# Shaping a nanobody against a DUF2442 protein

Our target was a DUF2442 domain-containing protein from Flavobacteriaceae, possibly a single domain of the full protein. The site spanned strands, a neighbouring loop and nearby helices, offering acidic side chains, serines, tyrosines and exposed backbone.

Here was the target: MNTVVDSNIKINKVFFRDEKVFFDLEDGREIGAPLKWYPKLLNASEKERLNFSISPSGYGVHWKELDEDLSAYGMLHYNQELNTQSR

And here was the starting binder, a nanobody: EVQLLESGGGLVQPGGSLRLSCAASGFTFSRHFMSWVRQAPGKGPEWVSAIYGFSDPTDYADSVKGRFTISRDNSKNTLYLQMNSLRAEDTAVYYCAKGGFSTLESITYRGQGTLVTVSS

Every structure and every shift in binding here came from computation, with nothing measured. Numbering ran sequentially along each chain, without an antibody scheme. Each mutant was made from the best design so far, which I'll call the parent.

## 1. F33D+Y52N

We began with two aromatics. The binder's F33, in CDR1, lay against target G60, D69, L70 and S71, while its Y52, in CDR2, hydrogen-bonded to target S55 and touched Y59 and G60. With F33D+Y52N, the binder was predicted to grip the target worse. No reliable pose emerged. Lost ring packing or a new carboxylate near target D69 could have been responsible, and the parent stayed.

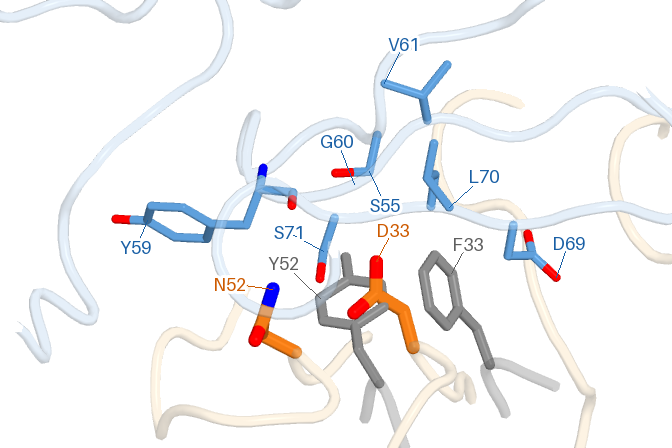
F33D+Y52N near target S55, Y59 and D69, with old side chains gray, new ones orange and target residues blue. The close-ups each come from a single predicted structure, whose polar contacts are dashed; the text goes by what most predictions agree on, which may be fewer bonds.

## 2. Y52G+D59L

This mutant changed Y52 along with its CDR2 neighbour D59, which hydrogen-bonded to target S57 and touched target Y59. Predicted engagement of the target by the Y52G+D59L variant waned, and its placement was uncertain. Neither glycine nor leucine offered side-chain hydrogen bonds to the target's loop serines, a plausible cost, though the two effects could not be separated.

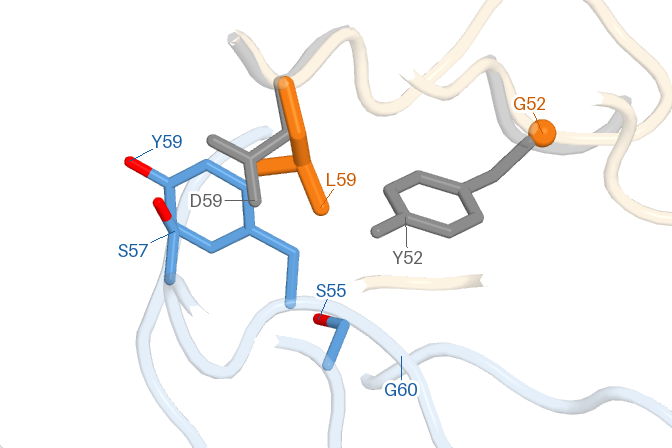
Y52G+D59L laid onto the parent's pose, beside target S55, S57, Y59 and G60.

## 3. F33H+D56G

Here the binder's F33, resting on the target's strands, changed together with D56 in CDR2, which only grazed target S71 and Y73. Where F33H+D56G was made, predicted affinity climbed, and this became the parent.

H33 kept much of the packing and the backbone hydrogen bond to target D69, and added hydrogen bonds to the backbone of target V61 and L70. G56 just brushed target Y73. A polar ring probably suited that exposed backbone, although this pair alone could not assign the credit.

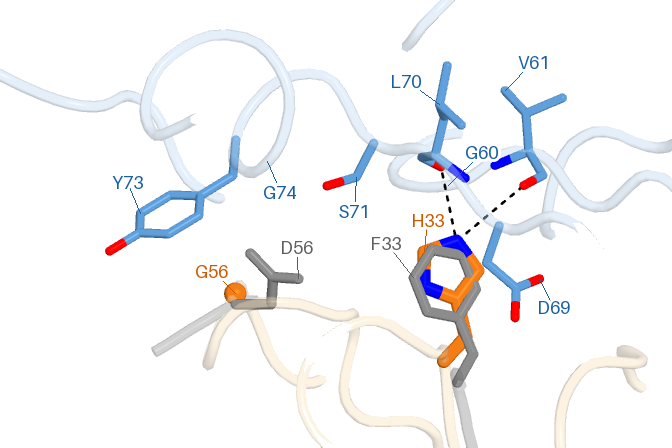
F33H+D56G with target V61, D69, L70 and Y73.

## 4. D59P

Now the binder's D59, still hydrogen-bonded to target S57 and touching target Y59, changed alone. With D59P, the modelled grip on the target was far worse, and no pose could be trusted. Proline removed the carboxylate and constrained the backbone. Like the earlier leucine, it probably left the target serine without a partner.

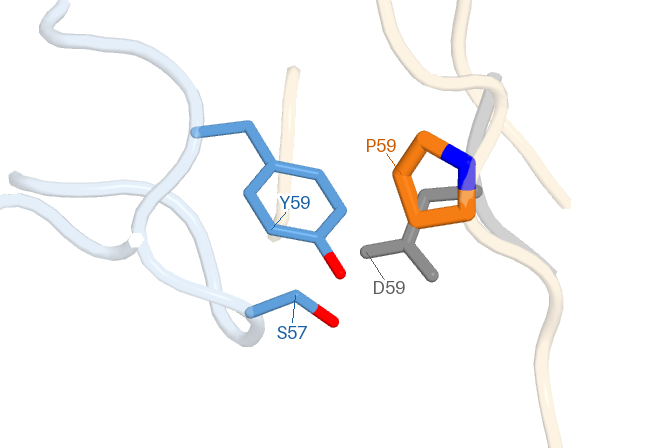
D59P laid onto the parent's pose, beside target S57 and Y59.

## 5. Y52N

What about the binder's Y52 on its own? It hydrogen-bonded to target S55 and rested against S55, Y59 and G60. Computed engagement by the Y52N variant waned sharply, leaving no dependable pose. Asparagine could form hydrogen bonds in principle, but presumably lacked the reach and flat surface to cover this loop.

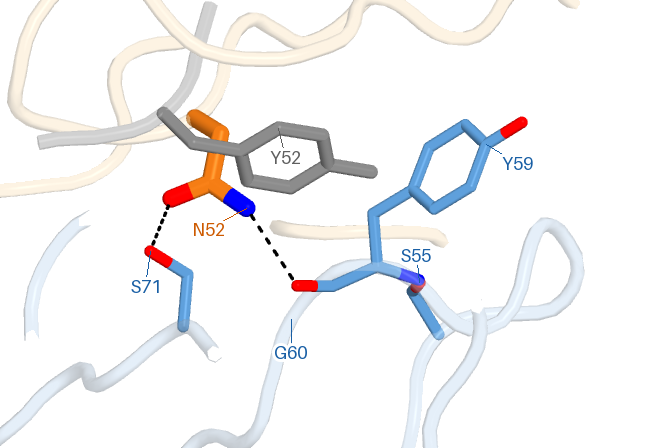
Y52N with target S55, Y59, G60 and S71.

## 6. G53Q

Next door in CDR2, G53 made only glancing contact with target S71. Where G53Q was made, predicted affinity climbed steeply, and the substitution was carried forward.

Glutamine hydrogen-bonded to the backbone of target D69 and S71 and to the S71 side chain, while nestling against L70 and S71. Elsewhere, binder F54, S102 and T108 gained contacts with target Y73, P56 and K64, respectively. The likely explanation was that a flexible amide filled vacant space and found polar partners along the strand.

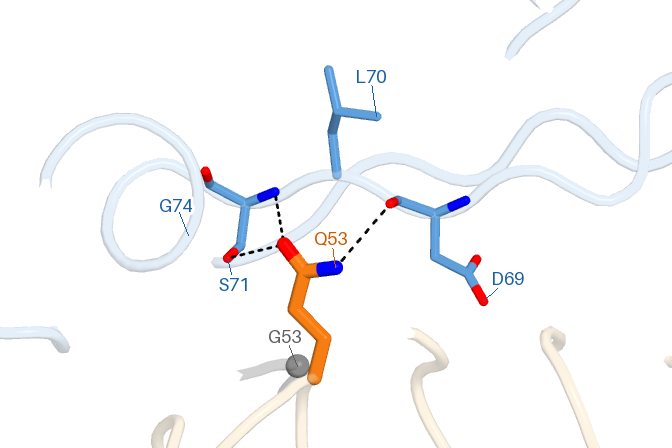
G53Q with target D69, L70, S71 and G74.

## 7. P57S+F101L

The binder's P57, in CDR2, leaned on target Y59, and its F101, in CDR3, on target S55 and H62. With P57S+F101L, the binder was expected to grip far worse. It had no convincing pose. Serine may have loosened CDR2, or leucine may have covered less surface than the ring, but we could not single out either.

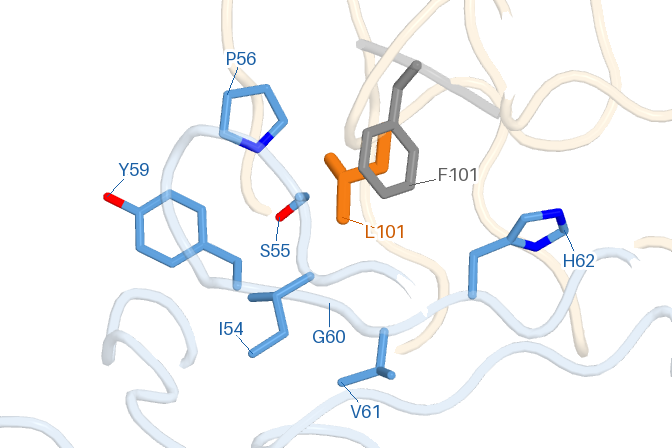
F101L laid onto the parent's pose, near target I54, S55, P56 and H62.

## 8. Y52S+F101G

The binder's Y52 and F101 both touched target S55, with the tyrosine extending to Y59 and G60 and the phenylalanine to H62. Modelled engagement by the Y52S+F101G variant waned greatly, and its position on the target was unresolved. Given the result for Y52N, losing the tyrosine might have sufficed, so this told us little about F101.

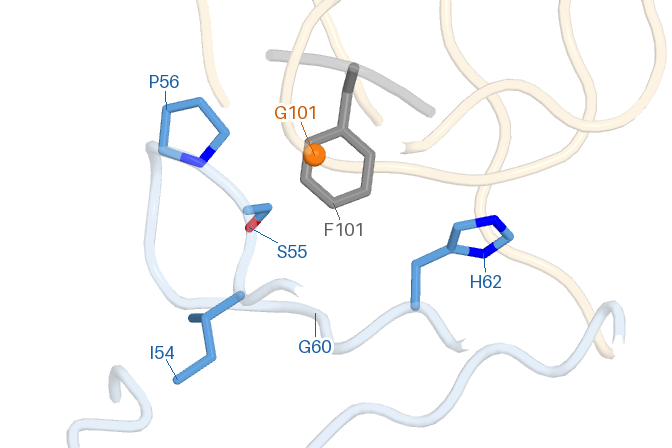
F101G with target I54, S55, P56 and H62.

## 9. S30L

Over in CDR1, S30 had no lasting contact with the target. Where S30L was made, computed affinity climbed, giving us a new parent.

Leucine reached target Q85. Binder R31 also gained packing and a hydrogen bond with target Y78, and binder S55 settled against target Y73. The larger, nonpolar side chain seemed to extend the interface onto the target's helical region, perhaps helping its neighbour into place.

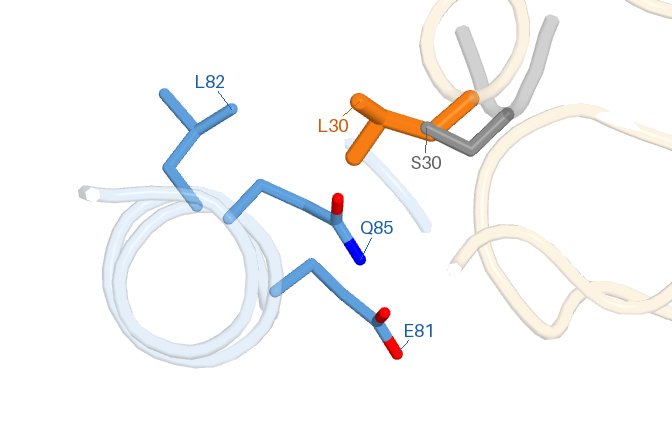
S30L with target E81, L82 and Q85.

## 10. P57A

The binder's P57, lying against target Y59, now changed by itself. With P57A, the binder was predicted to grip worse, so proline stayed.

Alanine touched target N8 instead. In CDR1, R31 traded target Y78 for a salt bridge with target E68, H32 lost its packing against target D67, and L30 picked up target L82. Such distant changes suggested that proline's rigid ring helped seat the whole binder, a role serine may also have failed to fill.

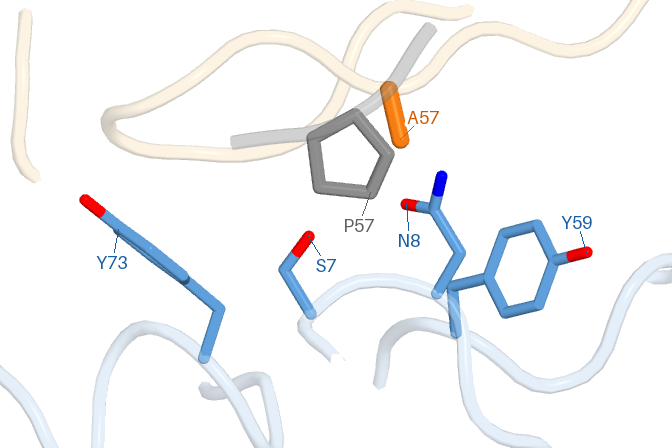
P57A with target S7, N8, Y59 and Y73.

## 11. F101R

In this parent, the binder's F101 covered target I54, S55, P56 and H62. Predicted engagement by the F101R variant persisted essentially unchanged, and the parent was retained.

Of those partners, arginine kept only P56. Binder H33 gained packing with target G60, and binder Y52 a hydrogen bond to target S57, while binder S55 lost its bond to target E81 and CDR3 lost contacts with target K64. Gains and losses may have balanced. An aromatic ring was apparently not essential here.

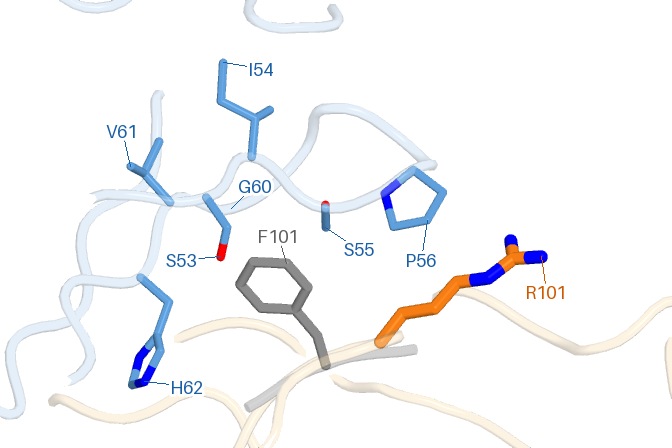
F101R with target I54, S55, P56 and H62.

## 12. H33F

This substitution restored the starting phenylalanine where the binder's H33 hydrogen-bonded to the backbone of target V61 and L70 and contacted D69. Where H33F was made, modelled affinity slipped.

Phenylalanine touched more of the target, spanning G60, V61, D69, L70 and S71, and kept the backbone bond to D69, but the bonds to V61 and L70 disappeared. This isolated position 33 from its earlier companion, D56G, and suggested that satisfying the target's backbone mattered more than broader packing.

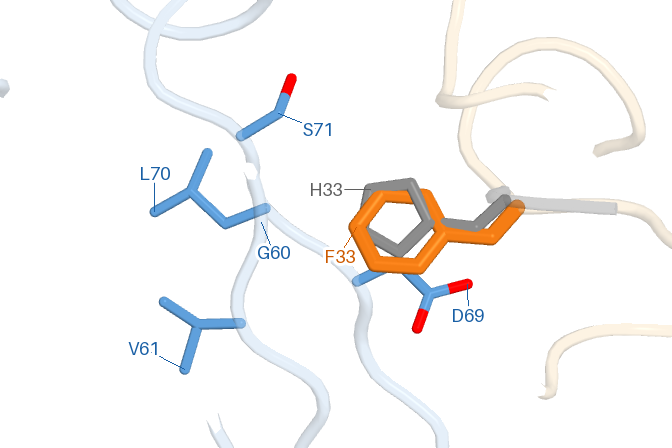
H33F with target G60, V61, D69, L70 and S71.

## 13. R31N

R31, in CDR1, lay against target Y78 and hydrogen-bonded to it. With R31N, the computed grip was far worse. Asparagine merely skimmed target D69, L82 and N83. Binder F54 also lost target E81, and binder S55 lost both Y73 and E81. Arginine's length probably anchored the binder to the helical region in a way that supported CDR2 too.

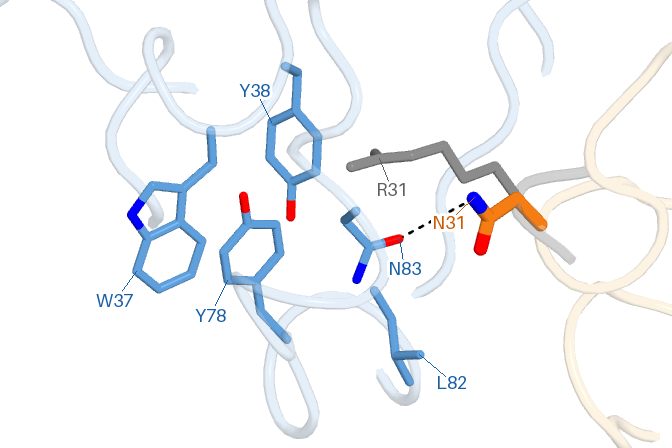
R31N with target Y78, L82 and N83.

## 14. Y52N

Y52N returned, now in a parent carrying Q53 and L30. The tyrosine still hydrogen-bonded to target S55 and lay across S55, Y59 and G60. Predicted engagement by this variant waned sharply, with no credible pose. The contacts acquired in the meantime evidently could not make up for the tyrosine.

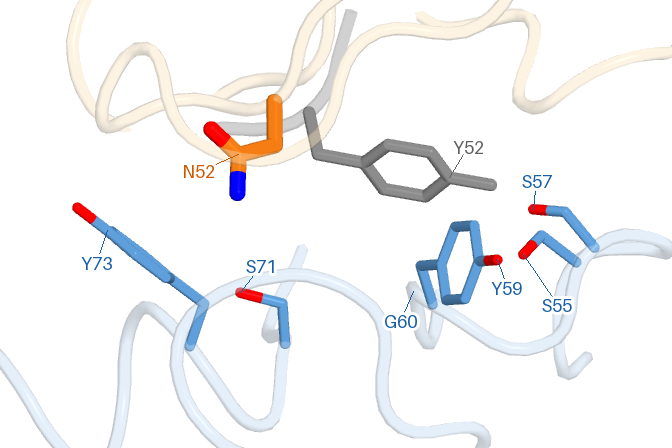
Y52N with target S55, S57, Y59 and G60.

## 15. Y52H

Histidine put a different polar ring in place of the binder's Y52, facing target S55, Y59 and G60. Where Y52H was made, expected affinity fell steeply, and the pose was again uncertain. The shorter ring probably could not both cover the loop and reach the serine as tyrosine's hydroxyl had.

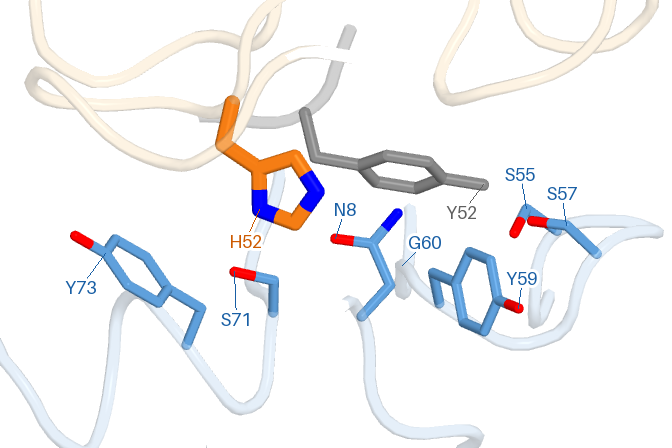
Y52H with target S55, S57, Y59 and G60.

## 16. S55Y+G56W

In CDR2, the binder's S55 touched target Y73 and hydrogen-bonded to E81, while its G56 scarcely met Y73. With S55Y+G56W, the binder was predicted to grip worse.

Y55 hydrogen-bonded to target Y73 and pressed against Y73 and E81, and W56 contacted target D6 and Y73. Those added contacts did not explain the decline. Losing the bond to E81, or glycine's backbone freedom, may have outweighed them.

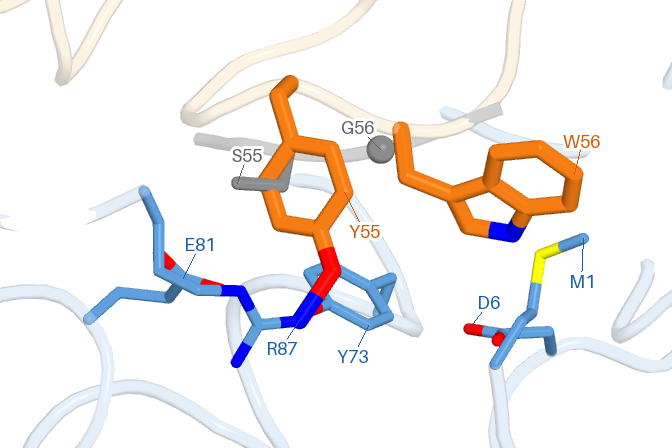
S55Y+G56W with target D6, Y73 and E81.

## 17. Q53W

The binder's Q53 hydrogen-bonded to target D69 and S71 and sat against L70 and S71. Computed engagement by the Q53W variant waned greatly, and no well-defined pose remained. A space that accommodated glutamine may have been too tight for a rigid indole, which also could not reproduce the amide's hydrogen bonding.

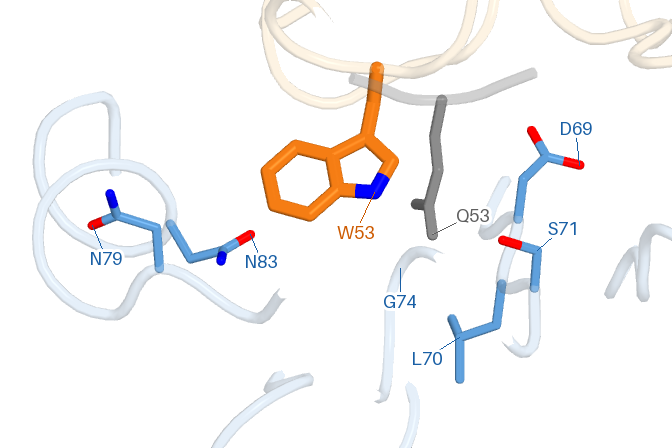
Q53W with target D69, L70, S71 and G74.

## What the target wanted

The best design was mutant 9, carrying S30L+F33H+G53Q+D56G. It was predicted to bind far better than the start, with moderate confidence in its modelled interface.

Its sequence was: EVQLLESGGGLVQPGGSLRLSCAASGFTFLRHHMSWVRQAPGKGPEWVSAIYQFSGPTDYADSVKGRFTISRDNSKNTLYLQMNSLRAEDTAVYYCAKGGFSTLESITYRGQGTLVTVSS

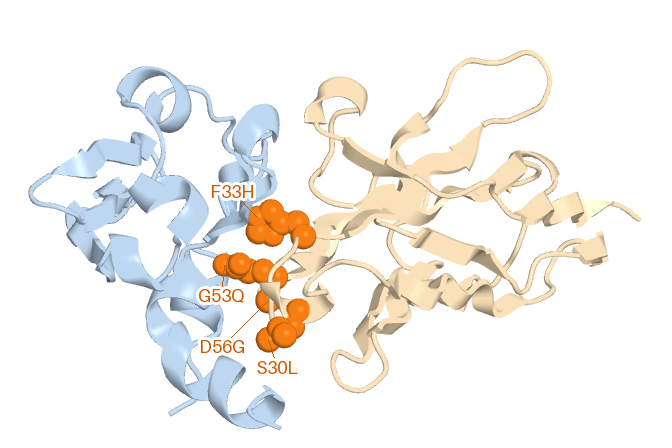
The whole final complex, with the target pale blue, the binder pale orange and side chains that differ from the start as orange spheres.

So what did the predictions favor? Along the target's strands, they favored side chains that could hydrogen-bond to backbone: histidine at binder position 33 and glutamine at 53. Binder H32 and K98 paired with target D69 and D67, although neither was varied.

At the target's loop, they favored tyrosine at binder position 52 for its ring and hydroxyl, a rigid proline at 57 and a hydrogen-bonding aspartate at 59. Toward the helices, they favored leucine at binder position 30 and the long arginine at 31. Position 101 accepted phenylalanine or arginine, and glycine at 56 was never tested alone.

They argued against shortening binder R31 or Y52, replacing P57 or D59, and installing bulky rings at 53 or at 55 and 56 together. On this target, extra bulk was predicted to help where it filled a vacancy, and to hurt where it displaced a hydrogen-bonding side chain.